# Reading the interface between a minibinder and a C-type lectin domain

We start with an 82-residue minibinder that lays its third helix across its target, a C-type lectin domain-containing protein from Synaphobranchus kaupii.

The target sequence, possibly one domain of the full protein: MKQSVFVFLLISDNLILVKQSKTWDEALTYCRQHHDDLVSVSTETLQHWVKRRAESASTSHVWLGLRFSCTLRFWFWVNSEGLCYDNWALGNPGNECRHTGAIESRNGQKWKSLPETKRLNFICSK

The starting binder: MSSPELKARMQKIIDEAAKHLDEDFEDIIKFIEKSVARLKKSGLSDDEIKEILLVLESIVRYPDKEGSREEQMDKILDAVKQ

Modelled complex:
């Protein structure tokens, strides 16, 4: 087995679409209890696999482990990965309090800043 | 010193980090309590501190990713002063 194929299989196995519609806080709690965390999309390779998982979602967007800190005035991944890679849709992100990051489930599959109270499917990482 | 809601949120972070990490609970408790005390001394309200607790939880769960916990907390305090 080629090393790159093996790495791709391991990444794909560690991404879990949860087809339950939850607020961002509820999704975070679920992932931290049942898996490891809400997914962080810190690389283009991760974006590739996350978008493939998102295609099966029943909601138009899917929660990521991406949150805006209103007090600190920056976006961060909840697993402390750096925010060097990004895939924000045009006009995003806004710097709005109580907003969290989601991926469009289909069509473009860019990141959107959305109110944390929306109920969406979400992706956990293992 | 801290409101009951803030204390409950701090305890939840400590408990969940202990399940995730093979680490001494007392070190986690000490870091969280010290960090919250420093944030209060900087003039933040309990609501503002509760909002930052998600960032502290990330620091606790993923040690040494962006430097030591203390180094990361120092960066947070510098950002708060802005």

Along helix 3, the binder's E51 hydrogen-bonds to the target's S69, C70 and T71, while I52, L54 and V55 cover a surface that includes target W24, L72 and F76. Farther along, the binder's R61, Y62 and K65 meet the target's acidic D36, D37 and E81. Helix 4 rests its I76 on target L72.

Every structure and change in binding here comes from prediction, with nothing measured. We compare each variant with the template, the best design up to that point. Edits are always in the binder.

## 1. D47→E, L54→F, D74→A

We begin with D47→E, L54→F and D74→A, and predicted affinity increases. On helix 3, F54 keeps the leucine's contacts with target W24 and R67 and also reaches L28. The longer E47 gains a salt bridge to target R98, while position 74 has no lasting contact either way. Fuller packing and the new charge pair may both help, though we cannot separate them. This becomes the template.

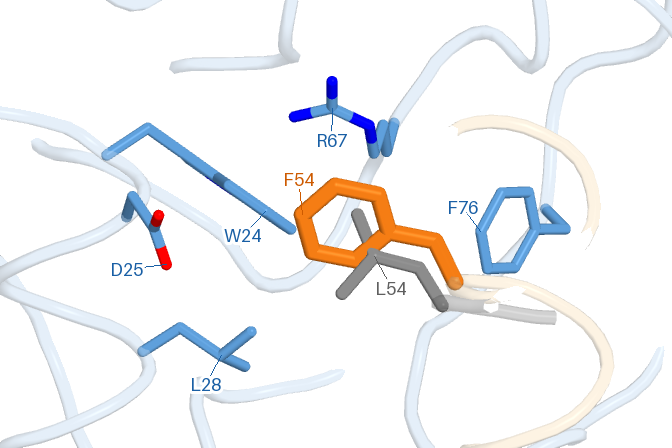
L54→F, with the old side chain gray, the new one orange, and target W24, D25, L28, R67 and F76 blue. Throughout, dashed lines are the polar contacts of just the one model drawn; a bond that most other predictions lack is treated as absent in the text.

## 2. S68→G

With S68→G alone, computed binding is essentially unchanged. The serine, on helix 4, only grazes the target loop from S80 to G82. Glycine forms a backbone-to-backbone hydrogen bond with S80, but polar contacts disappear elsewhere, perhaps cancelling the benefit. We keep the template.

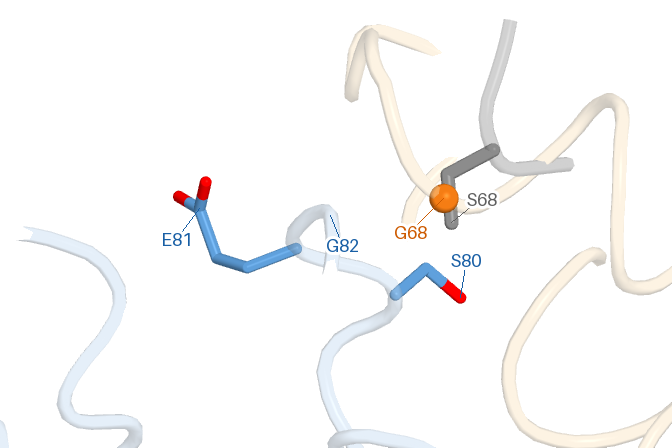
S68→G beside target S80, E81 and G82.

## 3. E47→M, I52→V, S68→A

The variant carrying E47→M, I52→V and S68→A is predicted to bind more weakly. Methionine gives up the salt bridge to target R98, the smaller V52 still lies against target T71 and L72, and A68 has no stable partner. Lost charge or thinner packing could be responsible. None of these edits is kept.

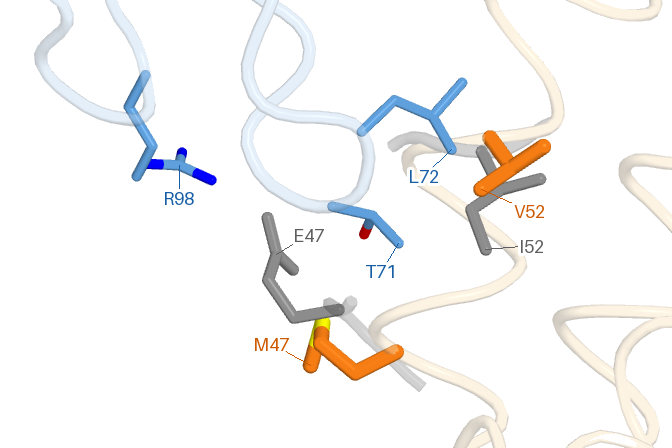
I52→V and E47→M with target T71, L72 and R98.

## 4. E47→W, I52→Y, R61→E

Now take E47→W, I52→Y and R61→E: predicted affinity is far lower, and the template stays. The binder cannot be placed reliably, so we reason from the old contacts. Binder R61 pairs with target D36 and D37, which would probably repel a glutamate. The bulky new rings may also fit poorly.

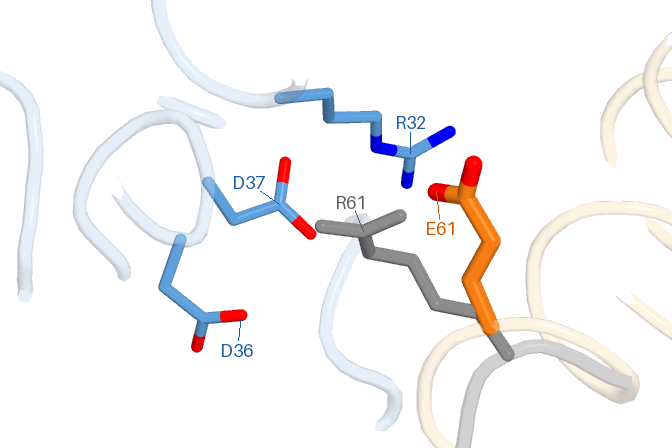
R61→E near target R32, D36 and D37, with the variant overlaid on the template's pose.

## 5. K12→L, K75→H, I76→M

Together, K12→L, K75→H and I76→M come out behind in the prediction. Position 12 loses a glancing contact with target T29, and H75 loses the lysine's packing against target F74. M76 does settle onto target L72. Lysine's long hydrocarbon stem can cover an aromatic ring, so its removal may outweigh that gain. The template stands.

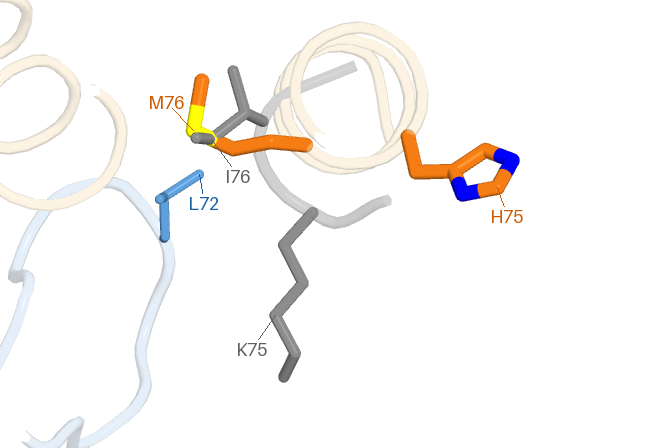
K75→H and I76→M near target L72, with the old binder overlaid on the new pose.

## 6. E51→Y, E57→Q, S58→E

After E51→Y, E57→Q and S58→E, computed binding goes down sharply. No trustworthy arrangement of the complex emerges. In the template, E51 and E57 form salt bridges with target R67 and R32, which neutral replacements cannot do. The edit at 58 also puts a charge where serine lies against target V78, plausibly a further cost. We discard the set.

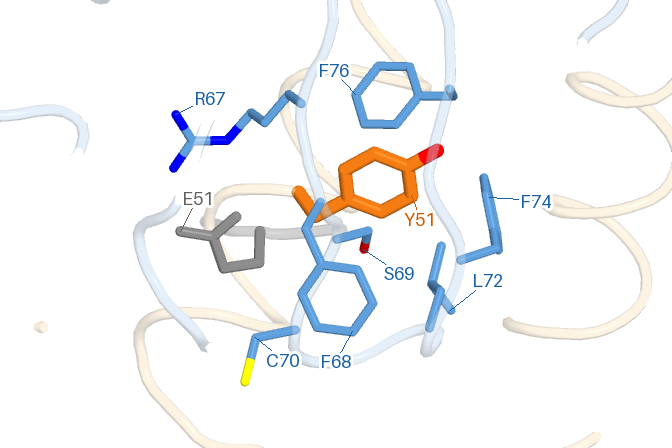
E51→Y overlaid on the template's pose, with target residues including R67, S69, C70 and F76.

## 7. S68→G, A79→V

Pair S68→G with A79→V, and predicted affinity is higher. G68 again bonds to the backbone of target S80. V79 packs against target L72, which alanine scarcely reaches, and the binder's E71, Q72 and I76 gain contacts too. Since glycine alone makes little difference on this same template, valine seems to tip the balance, possibly with glycine's help. Both edits enter the template.

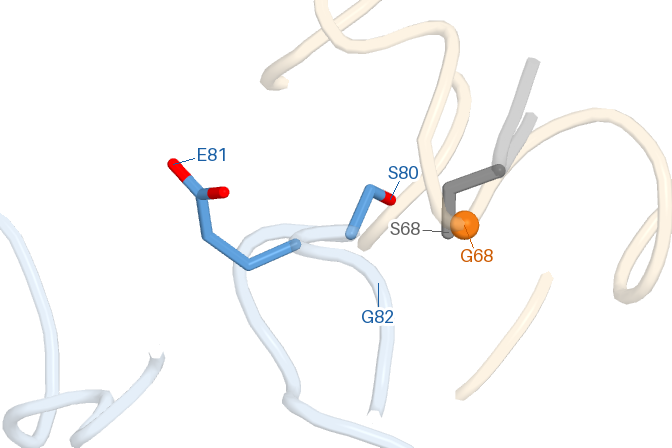
S68→G next to target S80, E81 and G82.

## 8. I52→N, E71→V, K75→M

With I52→N, E71→V and K75→M, predicted affinity decreases steeply. N52 trades packing against target T71 and L72 for a hydrogen bond to T71. V71 loses touch with target F74, whereas M75 preserves the lysine's contacts. The bond from binder G68 to target S80 also goes. Weaker nonpolar coverage is a plausible cause, and we keep the template.

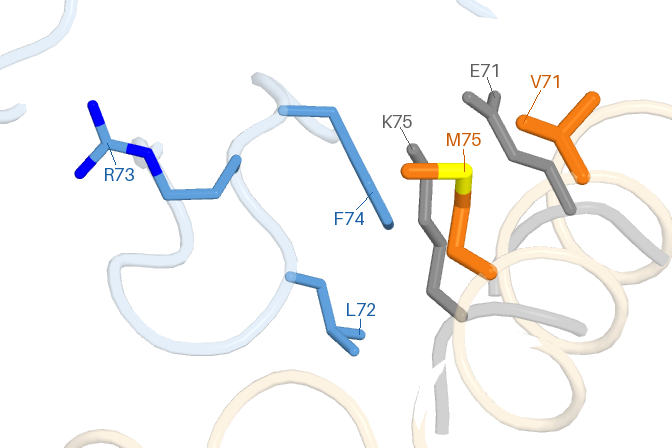
K75→M and E71→V beside target L72, R73 and F74.

## 9. Y62→R

The single edit Y62→R lowers predicted affinity and is dropped. From the loop after helix 3, tyrosine hydrogen-bonds to target D36 and D37 and leans on N79. Arginine merely brushes D36. You might expect a positive charge to suit those acids, but the placement of the ring and its hydroxyl appears to matter more.

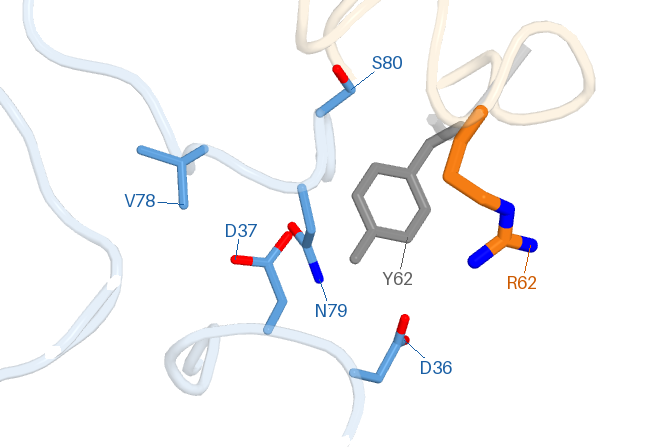
Y62→R with target D36, D37, V78, N79 and S80.

## 10. R61→M, Y62→Q, E71→N

Combining R61→M, Y62→Q and E71→N gives a variant predicted to bind much more weakly. Its position on the target is too uncertain to read new contacts. Methionine cannot reproduce arginine's salt bridges to target D36 and D37, and glutamine lacks tyrosine's ring, so the hold on this acidic patch probably suffers. Nothing carries forward.

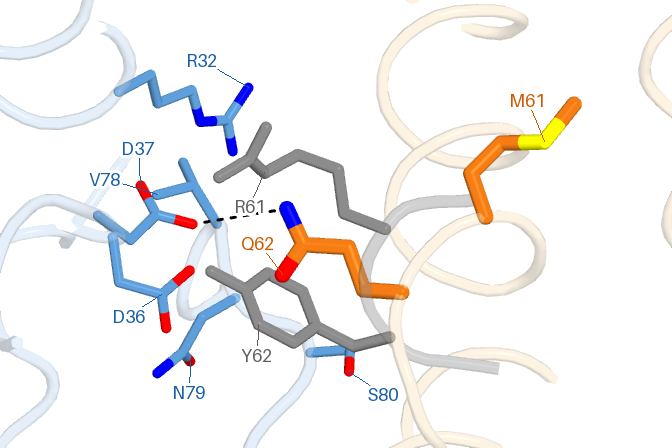
Y62→Q and R61→M with target residues including R32, D36, D37 and N79.

## 11. Q72→M

For Q72→M, computed binding goes up. Glutamine on helix 4 packs against target F74 and S80 and hydrogen-bonds to S80. Methionine gives up that bond, keeps the packing and extends it to target F76. A flexible, nonpolar side chain apparently suits this aromatic surface well enough to repay a lost hydrogen bond. M72 joins the template.

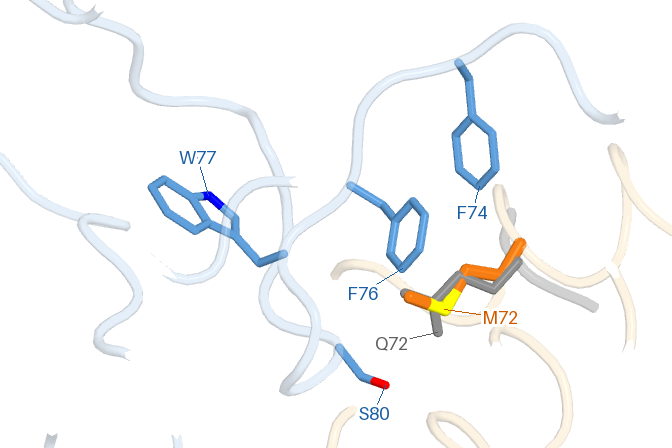
Q72→M among target F74, F76, W77 and S80.

## 12. F54→M, Y62→F, E71→P

The variant with F54→M, Y62→F and E71→P comes out far behind in the prediction. M54 no longer reaches target L28 or V78. F62 touches target D37 but has no hydroxyl to bond with it. P71 loses contact with target F74 and may distort helix 4. Any of these could contribute, and the template is unchanged.

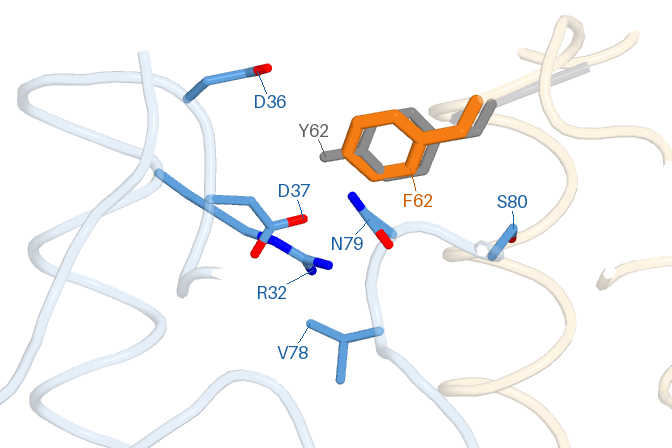
Y62→F with target residues including D36, D37 and N79.

## 13. M1→G, E48→Q, S58→I

Make the edits M1→G, E48→Q and S58→I, and the design is predicted to bind more tightly. Position 1 has no persistent contact, and position 48 stays against target T71. The clearest change is at 58, where isoleucine replaces serine's hydrogen bonds with packing against target F76, V78 and S80. That is the likeliest explanation, although no variant isolates it. All three edits carry forward.

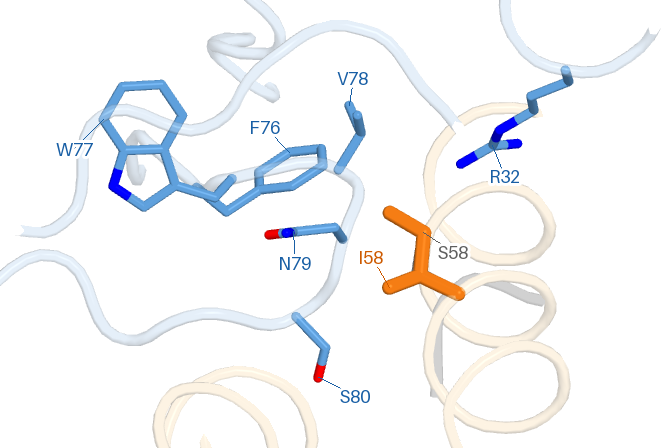
S58→I with target residues including F76, V78 and S80.

## 14. E47→A, F54→G, Y62→L

E47→A, F54→G and Y62→L leave predicted affinity much lower, with no dependable model of the complex. The template's E47 now only skims target R98, but its F54 spans target W24, L28, R67, F76 and V78. Glycine would empty that space and could loosen the helix, while L62 cannot supply tyrosine's bond to target D37. We retain the template.

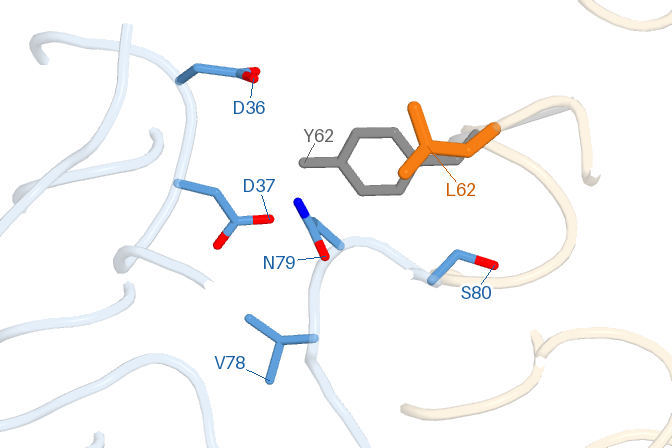
Y62→L overlaid on the template's pose, near target D36, D37, V78, N79 and S80.

## 15. E51→Q, Y62→F

When we apply E51→Q and Y62→F, computed binding goes down a long way. Q51 keeps its bonds to target C70 and T71 but loses the one to S69. F62 keeps its packing but loses the bond to target D37. Because the shapes hardly change, the missing charge or hydroxyl probably matters, though we cannot divide the blame. Neither edit is adopted.

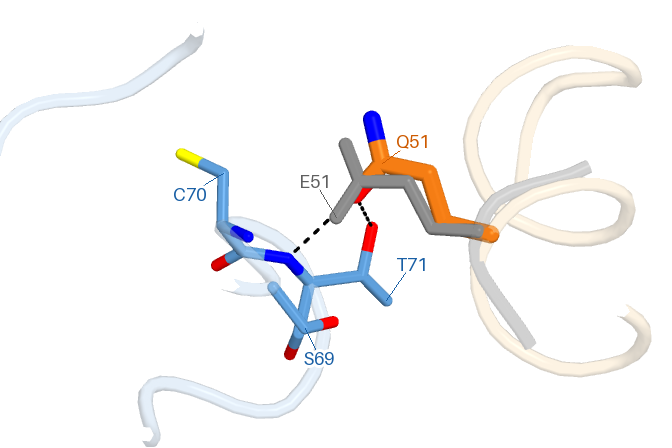
E51→Q beside target S69, C70 and T71.

## 16. L77→D

With L77→D, predicted affinity stays about level. Neither side chain at this helix 4 position makes a sustained contact with the target, which may explain why such different chemistry is tolerated. Binder K65 loses its bond to the backbone of target N79 at no evident cost. The template remains.

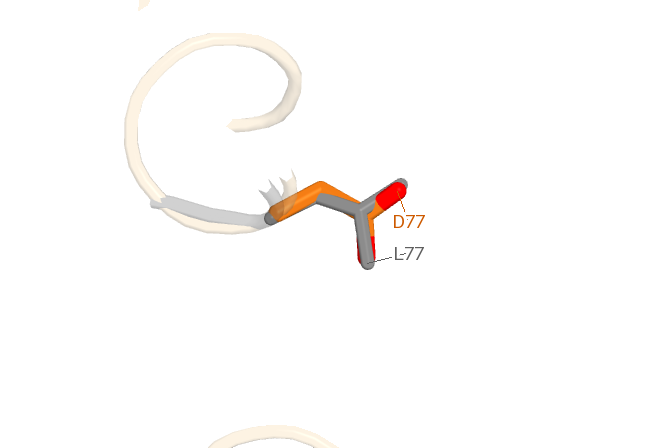
L77→D, with no target residue near enough to draw.

## What this target wants from a binder

The best design overall is variant 13, predicted to bind far more tightly than the start. It carries M1→G, D47→E, E48→Q, L54→F, S58→I, S68→G, Q72→M, D74→A and A79→V.

Its sequence: GSSPELKARMQKIIDEAAKHLDEDFEDIIKFIEKSVARLKKSGLSDEQIKEILFVLEIIVRYPDKEGGREEMMAKILDVVKQ

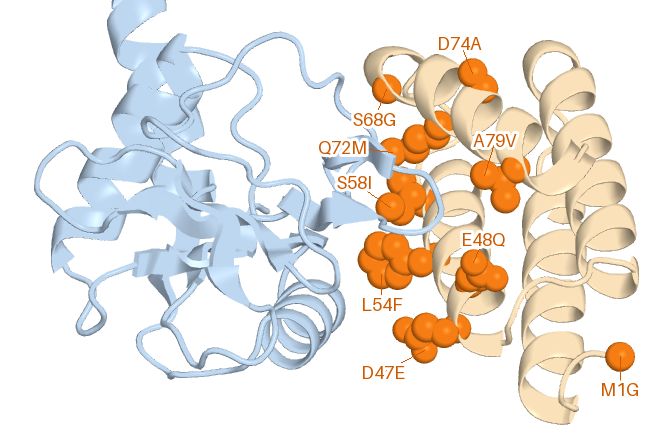
The final complex, with the target pale blue, the binder pale orange, and side chains that differ from the start as orange spheres.

The predictions favor a well-filled nonpolar center. On the binder, that means an aromatic ring at 54, isoleucine at 58 and methionine at 72, all meeting target F76. Beside them, I52, V55, I76 and V79 surround target L72, and the long side chains of E71 and K75 lie against target F74. Glycine at 68 fits against target S80, though it shows no benefit alone.

Around that center, the predictions favor precisely placed polar groups: glutamate at 51 for the target's S69 to T71 stretch, arginine at 61 for target D36 and D37, and tyrosine at 62 for target D37 and N79.

They disfavor shrinking 54, making 52 polar, removing the charge at 51 or 61, and replacing Y62. Only the warning about Y62 has support from an edit made alone, so the others remain inferences from combinations.